Tuning a minibinder against an SCP domain-containing protein

How does a small protein grip a surface that is part exposed backbone, part grease and part charge? This site on an SCP domain-containing protein from Metallosphaera offers a strand edge for hydrogen bonding, a largely nonpolar helix face beside it, and surrounding loops that mix aromatic rings with arginines. Every structure and outcome here is computed, and none is measured.

The target sequence is MLPSEILSLVNELRRRHGVPEVRYANTGVAQYRANYMLREKLFNHYDRQGLPPFYYFAIHGNYFYSEEAIGYVQFRNYPEHMVEEAVRGIIMDMVYRDADSGWGHRDTLLDPCFNYGDVGLARDRNYVYVDVTMVSAWIQWASPPRVKDNMFHAKGKVFHMVPERVTLFRAEVSERNLEKRSYDLGEPIAMVLPEPYYVRGIETIRPKTWRMGQELELEFRLPKFQGLVSVVISGKDLRNVRWNPMTPKQVGECNLLCYPVLMQG

Our starting minibinder, 74 residues long, is MRRYIYVKPSYEDLKEIFPDLSIEALRILIENIEPYDEDDDYYYLELYAGDTPIYVRVNKEDGTVYLAFEYEIL

This is the structural model for those sequences.
Amino acid sequence: MLPSEILSLVNELRRRHGVPEVRYANTGVAQYRANYMLREKLFNHYDRQGLPPFYYFAIHGNYFYSEEAIGYVQFRNYPEHMVEEAVRGIIMDMVYRDADSGWGHRDTLLDPCFNYGDVGLARDRNYVYVDVTMVSAWIQWASPPRVKDNMFHAKGKVFHMVPERVTLFRAEVSERNLEKRSYDLGEPIAMVLPEPYYVRGIETIRPKTWRMGQELELEFRLPKFQGLVSVVISGKDLRNVRWNPMTPKQVGECNLLCYPVLMQG
Amino acid sequence: MRRYIYVKPSYEDLKEIFPDLSIEALRILIENIEPYDEDDDYYYLELYAGDTPIYVRVNKEDGTVYLAFEYEIL
């Protein structure tokens, strides 16, 4: 079974729900994740140190927003063709039998905010691990996100979206993360906003550069922090794609970047 | 929670999984073994390939045989 066949199945499911297909992206992360889970026999979004999948997405050079859905199948030396059908069954169940997870996998696979996808498959005689990584890639970078001397800078051209918000999240990096059955960005700790704007109850970081339109340029000083701090850009979807999320998603809003920085203090 | 995907094997699949049983012997075994569970549509059987348990679901209406895969998603 090829990863491309899994992506084709995801696209069939997207077509059935009236949302645009995704294109293949060679992220390097979906296969890395599948291989990691098989090697470690560790079925979790977090690695053994408690690092989330969006950390690995970014260190593989992917300067976008992503979400992963993962599955594994345990079997007893079954023939290859049966294992392939079981993997197709996992993908179908992510969309149609997902109530126990609150429909989060369904919405990850069907969200029109994602325009690219990647698939990783890793197996031995008794296990198959699958990673589906959905990618929100709407920014063509002229200067990709970078931190130098504690200054974040990024510059690019944005297609079909209007960037609106820049939020910093902090996530704890701990082996205790392996007790979780889901992952998240962590707690919001700050927003980047120009004068005179602010949001009550959260720190405001004043940018040196603030261009938030079809031409994107952003520059600001990161706070000193310990742990994993992610710069998240979100915006408005101009395409008016209709879909029916099963989770409390805001239709017409998309995350455009998650840029995590691991900070030691 | 344990979840299962059920896949219909071909005759060649069954020969590979149960190499010491003819297809006819396997059919007779499936027809006569006591199910460990049952719902409105299916019997649930435990067969063995050597020492390895093989979990099987049989459609009551047409006798179609399915083999179980234990799975999880996150």

The binder's fifth strand pairs with the target's strand edge, laying Phe69, Tyr71 and Ile73 against mostly nonpolar residues. Its first strand and first helix cover the target's helix and the loop leading into it. Each mutant is made from the running best and compared with it, beginning with this design.

Is E70P, in the fifth strand, an upgrade? Yes, a predicted upgrade. Pro70 keeps the backbone hydrogen bond that Glu70 makes with target Gln74 and also rests against that residue, while binder Arg3 gains a salt bridge to target Asp93. Proline restricts the backbone, which may help hold the strand in register. E70P is carried forward.

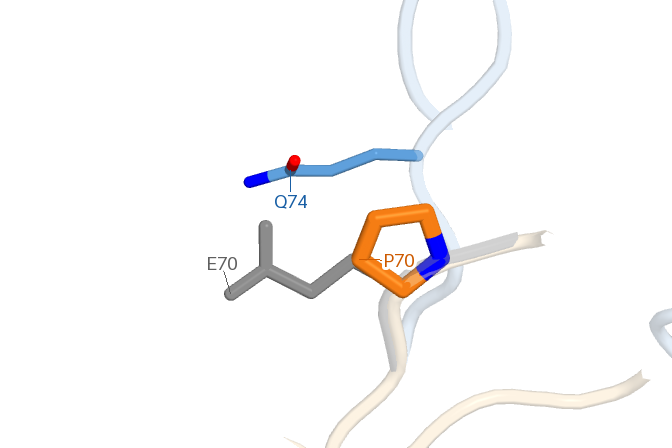
E70P is shown beside target Gln74, with the old side chain gray, the new one orange and the target blue. Only one of the repeated predictions is pictured each time, with dashes for its possible hydrogen bonds; the discussion ignores those that don't recur across predictions.

Suppose I claim that I5L, in the first strand, binds about as well as the running best. True or false? False; it is predicted to bind worse. Ile5 touches target Ala86, Gly89 and Ile90, but Leu5 misses Ile90, as binder Tyr71 now does too. Leucine branches farther from the backbone, a shape that may suit this strand position less well.

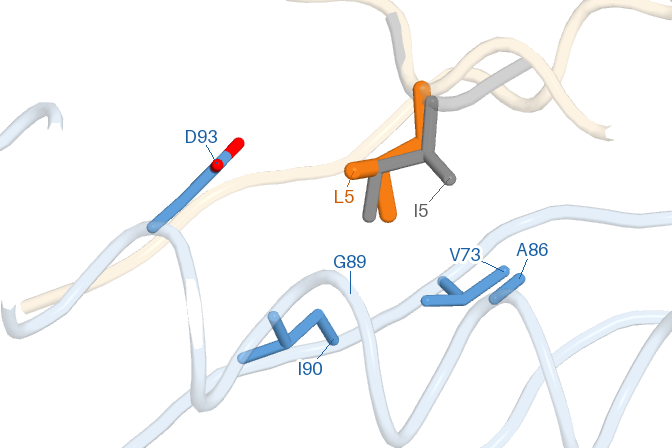
I5L is shown with target Val73, Ala86, Gly89, Ile90 and Asp93.

Could Y4L, next door, weaken the interaction? Yes, the prediction is that it does. Tyr4 only grazes target Arg97, Leu4 makes no lasting contact, and binder Arg3 loses its salt bridge to target Asp93. These peripheral changes do not clearly explain the decline.

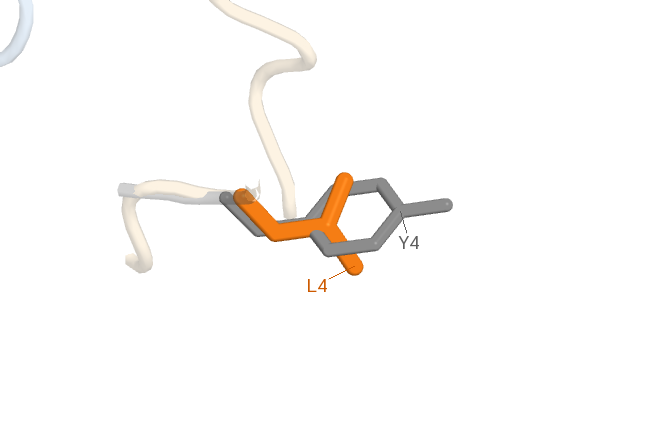
Y4L is shown with no target residue near enough to draw.

Would you tell me whether I5V binds more tightly or more loosely than the running best? Neither; it is expected to bind about as well. Like leucine, valine keeps target Ala86 and Gly89 and loses Ile90, so the early branching it shares with isoleucine may matter more than reach. Binder Arg3 loses its salt bridge here too, which suggests that the bridge is dispensable. The running best is unchanged.

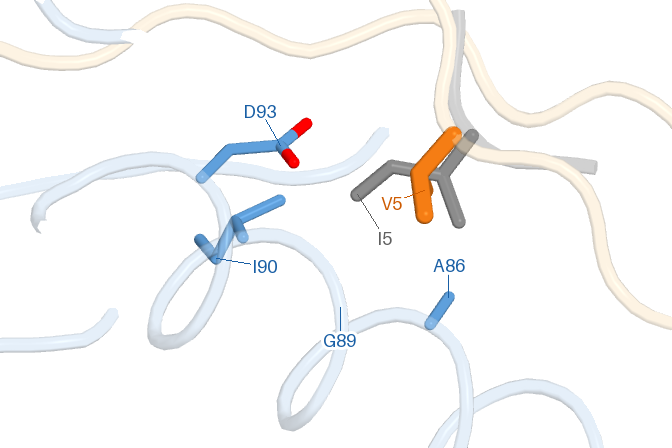
I5V is shown with target Ala86, Gly89, Ile90 and Asp93.

Is it true or false that R3K/P53S/E72D, spread over three strands, makes a weaker binder? False; predicted binding barely shifts. Lys3 gives up arginine's bonds to target Asp93 and Arg97, and Ser53 loses a faint touch on target Arg76. Asp72 keeps its backbone pairing with target Tyr72, trading a further hydrogen bond there for a salt bridge to target Arg181. The changes may cancel or may each matter little, and none is kept.

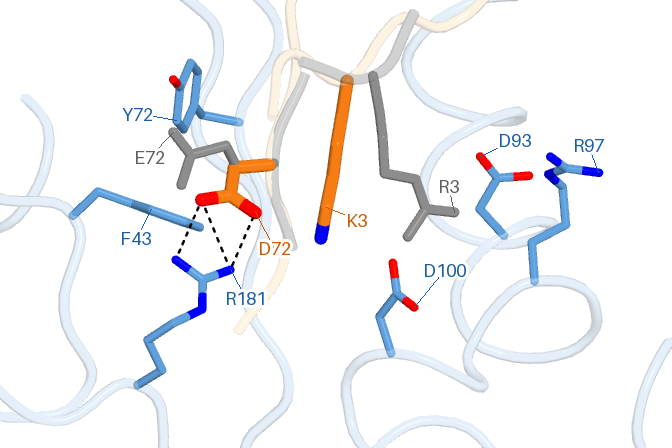
E72D and R3K are shown with target Phe43, Tyr72, Asp93, Arg97 and Arg181.

Is I5H/L67Y/F69Y, in the first and fifth strands, an upgrade? No, a large predicted downgrade. The original side chains cover a nonpolar patch, with Phe69 nestled among target Val73, Phe75, Tyr78, Met82, Val83 and Ala86. The mutant cannot be placed reliably on the target, so its contacts are unknown. Added bulk and polarity plausibly spoil the fit, though we cannot blame any one substitution.

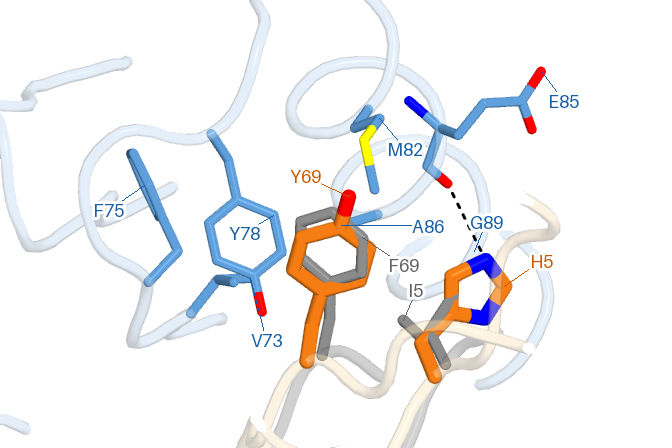
F69Y and I5H are shown with target residues including Val73, Phe75, Tyr78, Met82 and Ala86.

Now I claim that V7I/P70F/L74F, in the same strands, binds about as well as the running best. True or false? False; its computed binding is far worse. In the running best, Val7 lies on the target helix, Pro70 pairs with target Gln74, and the terminal Leu74 tucks among target Phe43, His45, Ile70 and Arg181. Every replacement is larger, so crowding is possible, but no trustworthy bound arrangement emerges to show where.

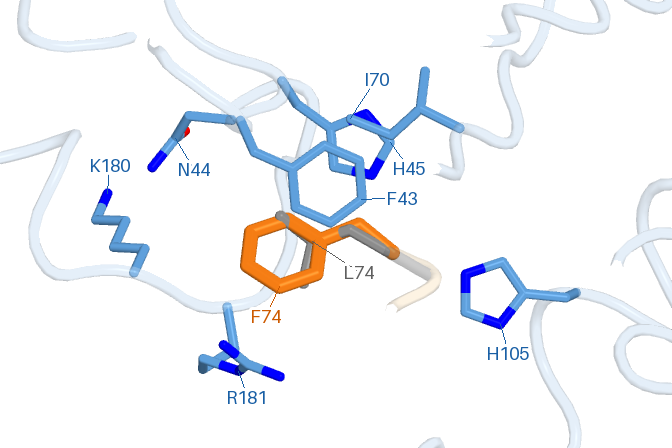
L74F is shown with target residues including Phe43, His45, Ile70, His105 and Arg181.

Could E16Y, in the first helix, weaken the interaction? Unlikely; it is predicted to strengthen it. Glu16 touches only target Pro79, whereas Tyr16 spreads across Asn77, Tyr78 and Pro79. A broad aromatic ring probably covers this loop better than a flexible, charged chain can. E16Y joins E70P in the running best.

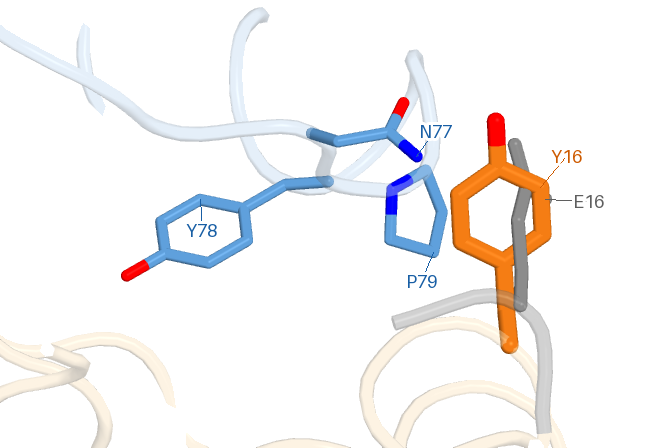
E16Y is shown with target Asn77, Tyr78 and Pro79.

Does I5V/L67V/P70E bind more tightly or more loosely than the running best? More tightly, by prediction. Val5 reaches target Ile90, which Ile5 no longer does in the design carrying Tyr16. Val67 keeps leucine's contacts with target Tyr78 and Met82, and the restored Glu70 keeps the backbone bond to target Gln74 without proline's packing. Binder Ile17 also gains target Met82, and binder Ile73 gains target Ile90. Smaller side chains may let the surfaces settle together, but the credit belongs to the set. All three are carried forward, so the proline proves replaceable.

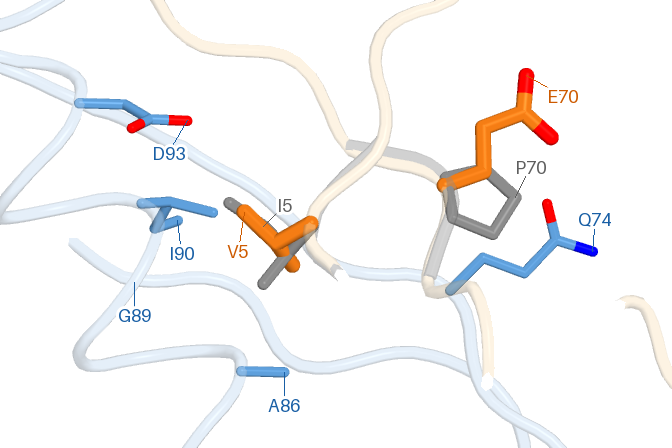
I5V and P70E are shown with target Gln74, Ala86, Gly89, Ile90 and Asp93.

Is it true or false that Y16L makes a weaker binder? True, it is modelled as weaker. Leu16 holds on to target Pro79 but loses Asn77 and Tyr78. Being nonpolar seems insufficient here, since both leucine and glutamate lack the ring's coverage.

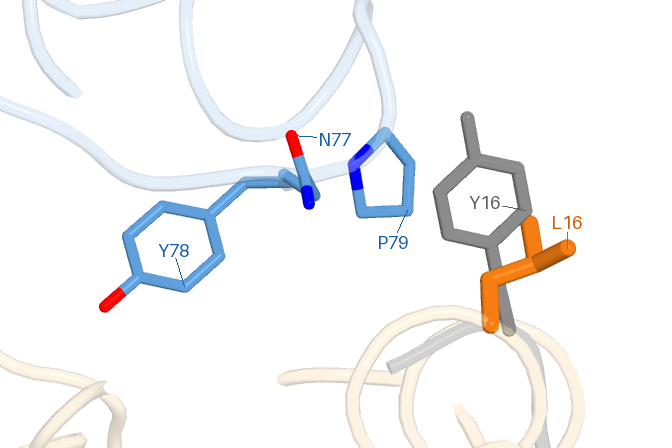
Y16L is shown with target Asn77, Tyr78 and Pro79.

Is L74E, at the binder's C-terminus, an upgrade? No, a predicted downgrade. Glu74 retains leucine's neighbours and backbone hydrogen bonds, and even adds a salt bridge to target Arg181. Stripping water from a carboxylate beside target Phe43 and Ile70 probably costs more than the bridge repays.

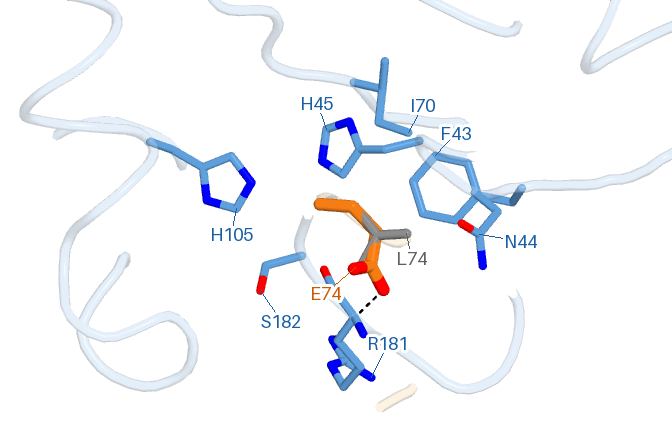
L74E is shown with target residues including Phe43, His45, Ile70 and Arg181.

Suppose I say that T52D, in the fourth strand, and the running best bind about equally. True or false? True, as computed. Thr52 leans on target Arg76, while Asp52 only brushes it and binder Pro53 takes up the packing. The opposite charges form no salt bridge, and Thr52 stays.

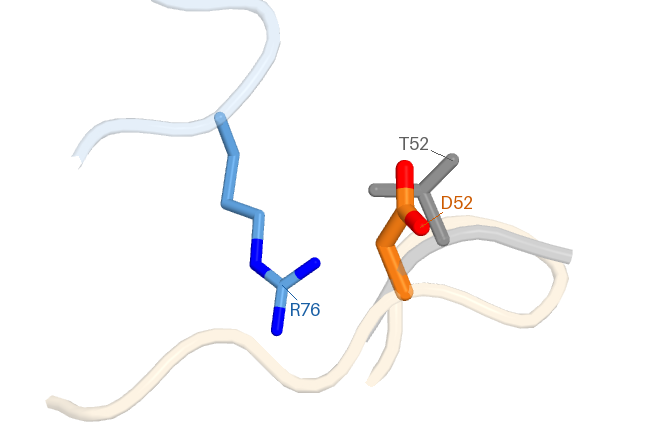
T52D is shown with target Arg76.

Could L74N weaken the interaction? Yes, it is expected to. Asn74 preserves leucine's contacts and adds a hydrogen bond to target Arg181. Since asparagine is neutral, charge cannot be the whole trouble at this position, and the pocket appears to prefer a nonpolar occupant.

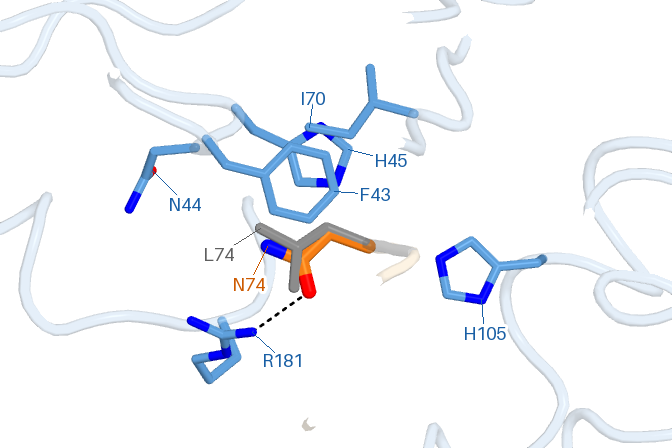
L74N is shown with target residues including Phe43, His45, Ile70 and Arg181.

Would you say that F69W/Y71Q/L74D, all in the fifth strand, binds more tightly or more loosely? Far more loosely, the prediction says. Trp69 picks up target Glu85 but loses Phe75, Met82 and Val83. Gln71 keeps tyrosine's hydrogen bond to target Asp93 but loses Val73, and Asp74 no longer rests on target Arg181. Binder Val5 also slips off target Ala86 and Gly89. Nonpolar packing seems widely disturbed, though we cannot divide the damage among the substitutions.

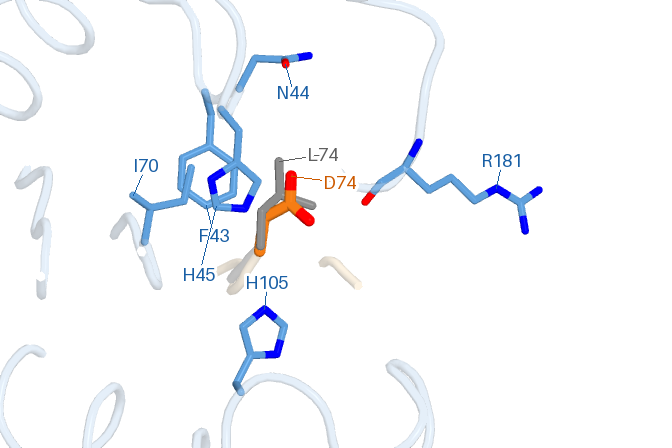
L74D is shown with target residues including Phe43, His45, Ile70 and Arg181.

Is it true or false that E12D, in the first helix, makes a weaker binder? False; computed binding hardly moves. Neither Glu12 nor Asp12 stays in touch with the target, and the charge is the same. The substitution is not kept.

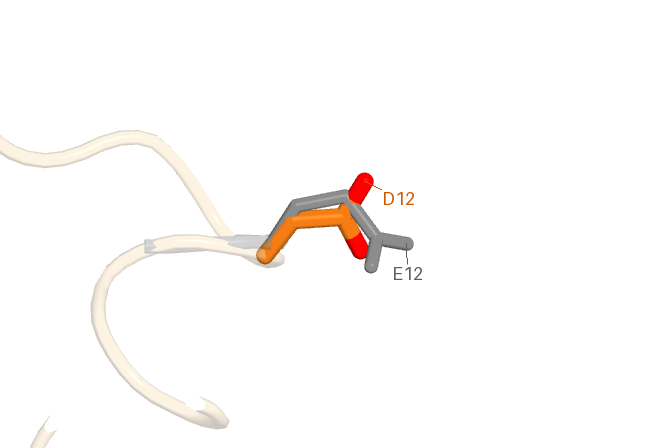
E12D is shown with no target residue near enough to draw.

The best design overall therefore differs from the start by I5V/E16Y/L67V. It is predicted to bind far better than the start, with a confidently modelled interface.

Its sequence is MRRYVYVKPSYEDLKYIFPDLSIEALRILIENIEPYDEDDDYYYLELYAGDTPIYVRVNKEDGTVYVAFEYEIL

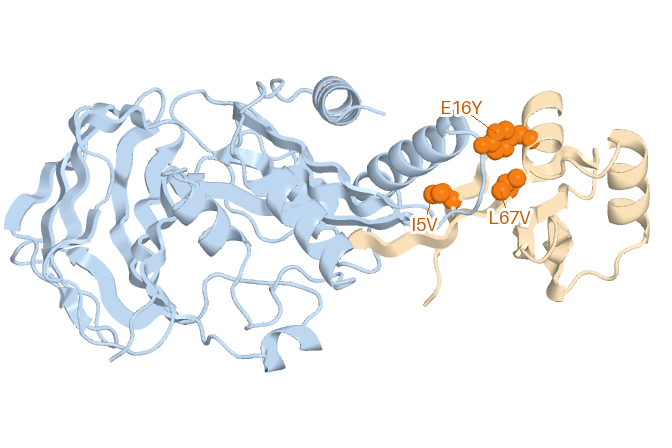
The whole final complex is shown with the target pale blue, the binder pale orange and the side chains that differ from the start as orange spheres.

So what does this target want? The predictions favor a binder strand whose positions 70, 72 and 74 pair with the target's backbone, with glutamate or proline accepted at 70. Along that strand they favor keeping Phe69, Tyr71 and Ile73 against the nonpolar surface, although none of these is tested alone, and leucine at 74. Against the target helix they favor compact, β-branched side chains, with valine or isoleucine at binder position 5 and, as part of a combination, valine at 67. At binder position 16 they favor a tyrosine ring spanning target Asn77 to Pro79.

The predictions discourage polar or charged replacements for binder Leu74, even those that add a bond to target Arg181, along with leucine at binder position 5 or 16 and combinations that put extra bulk or polarity into the packed centre. Adjusting charged residues around the rim brings little predicted benefit.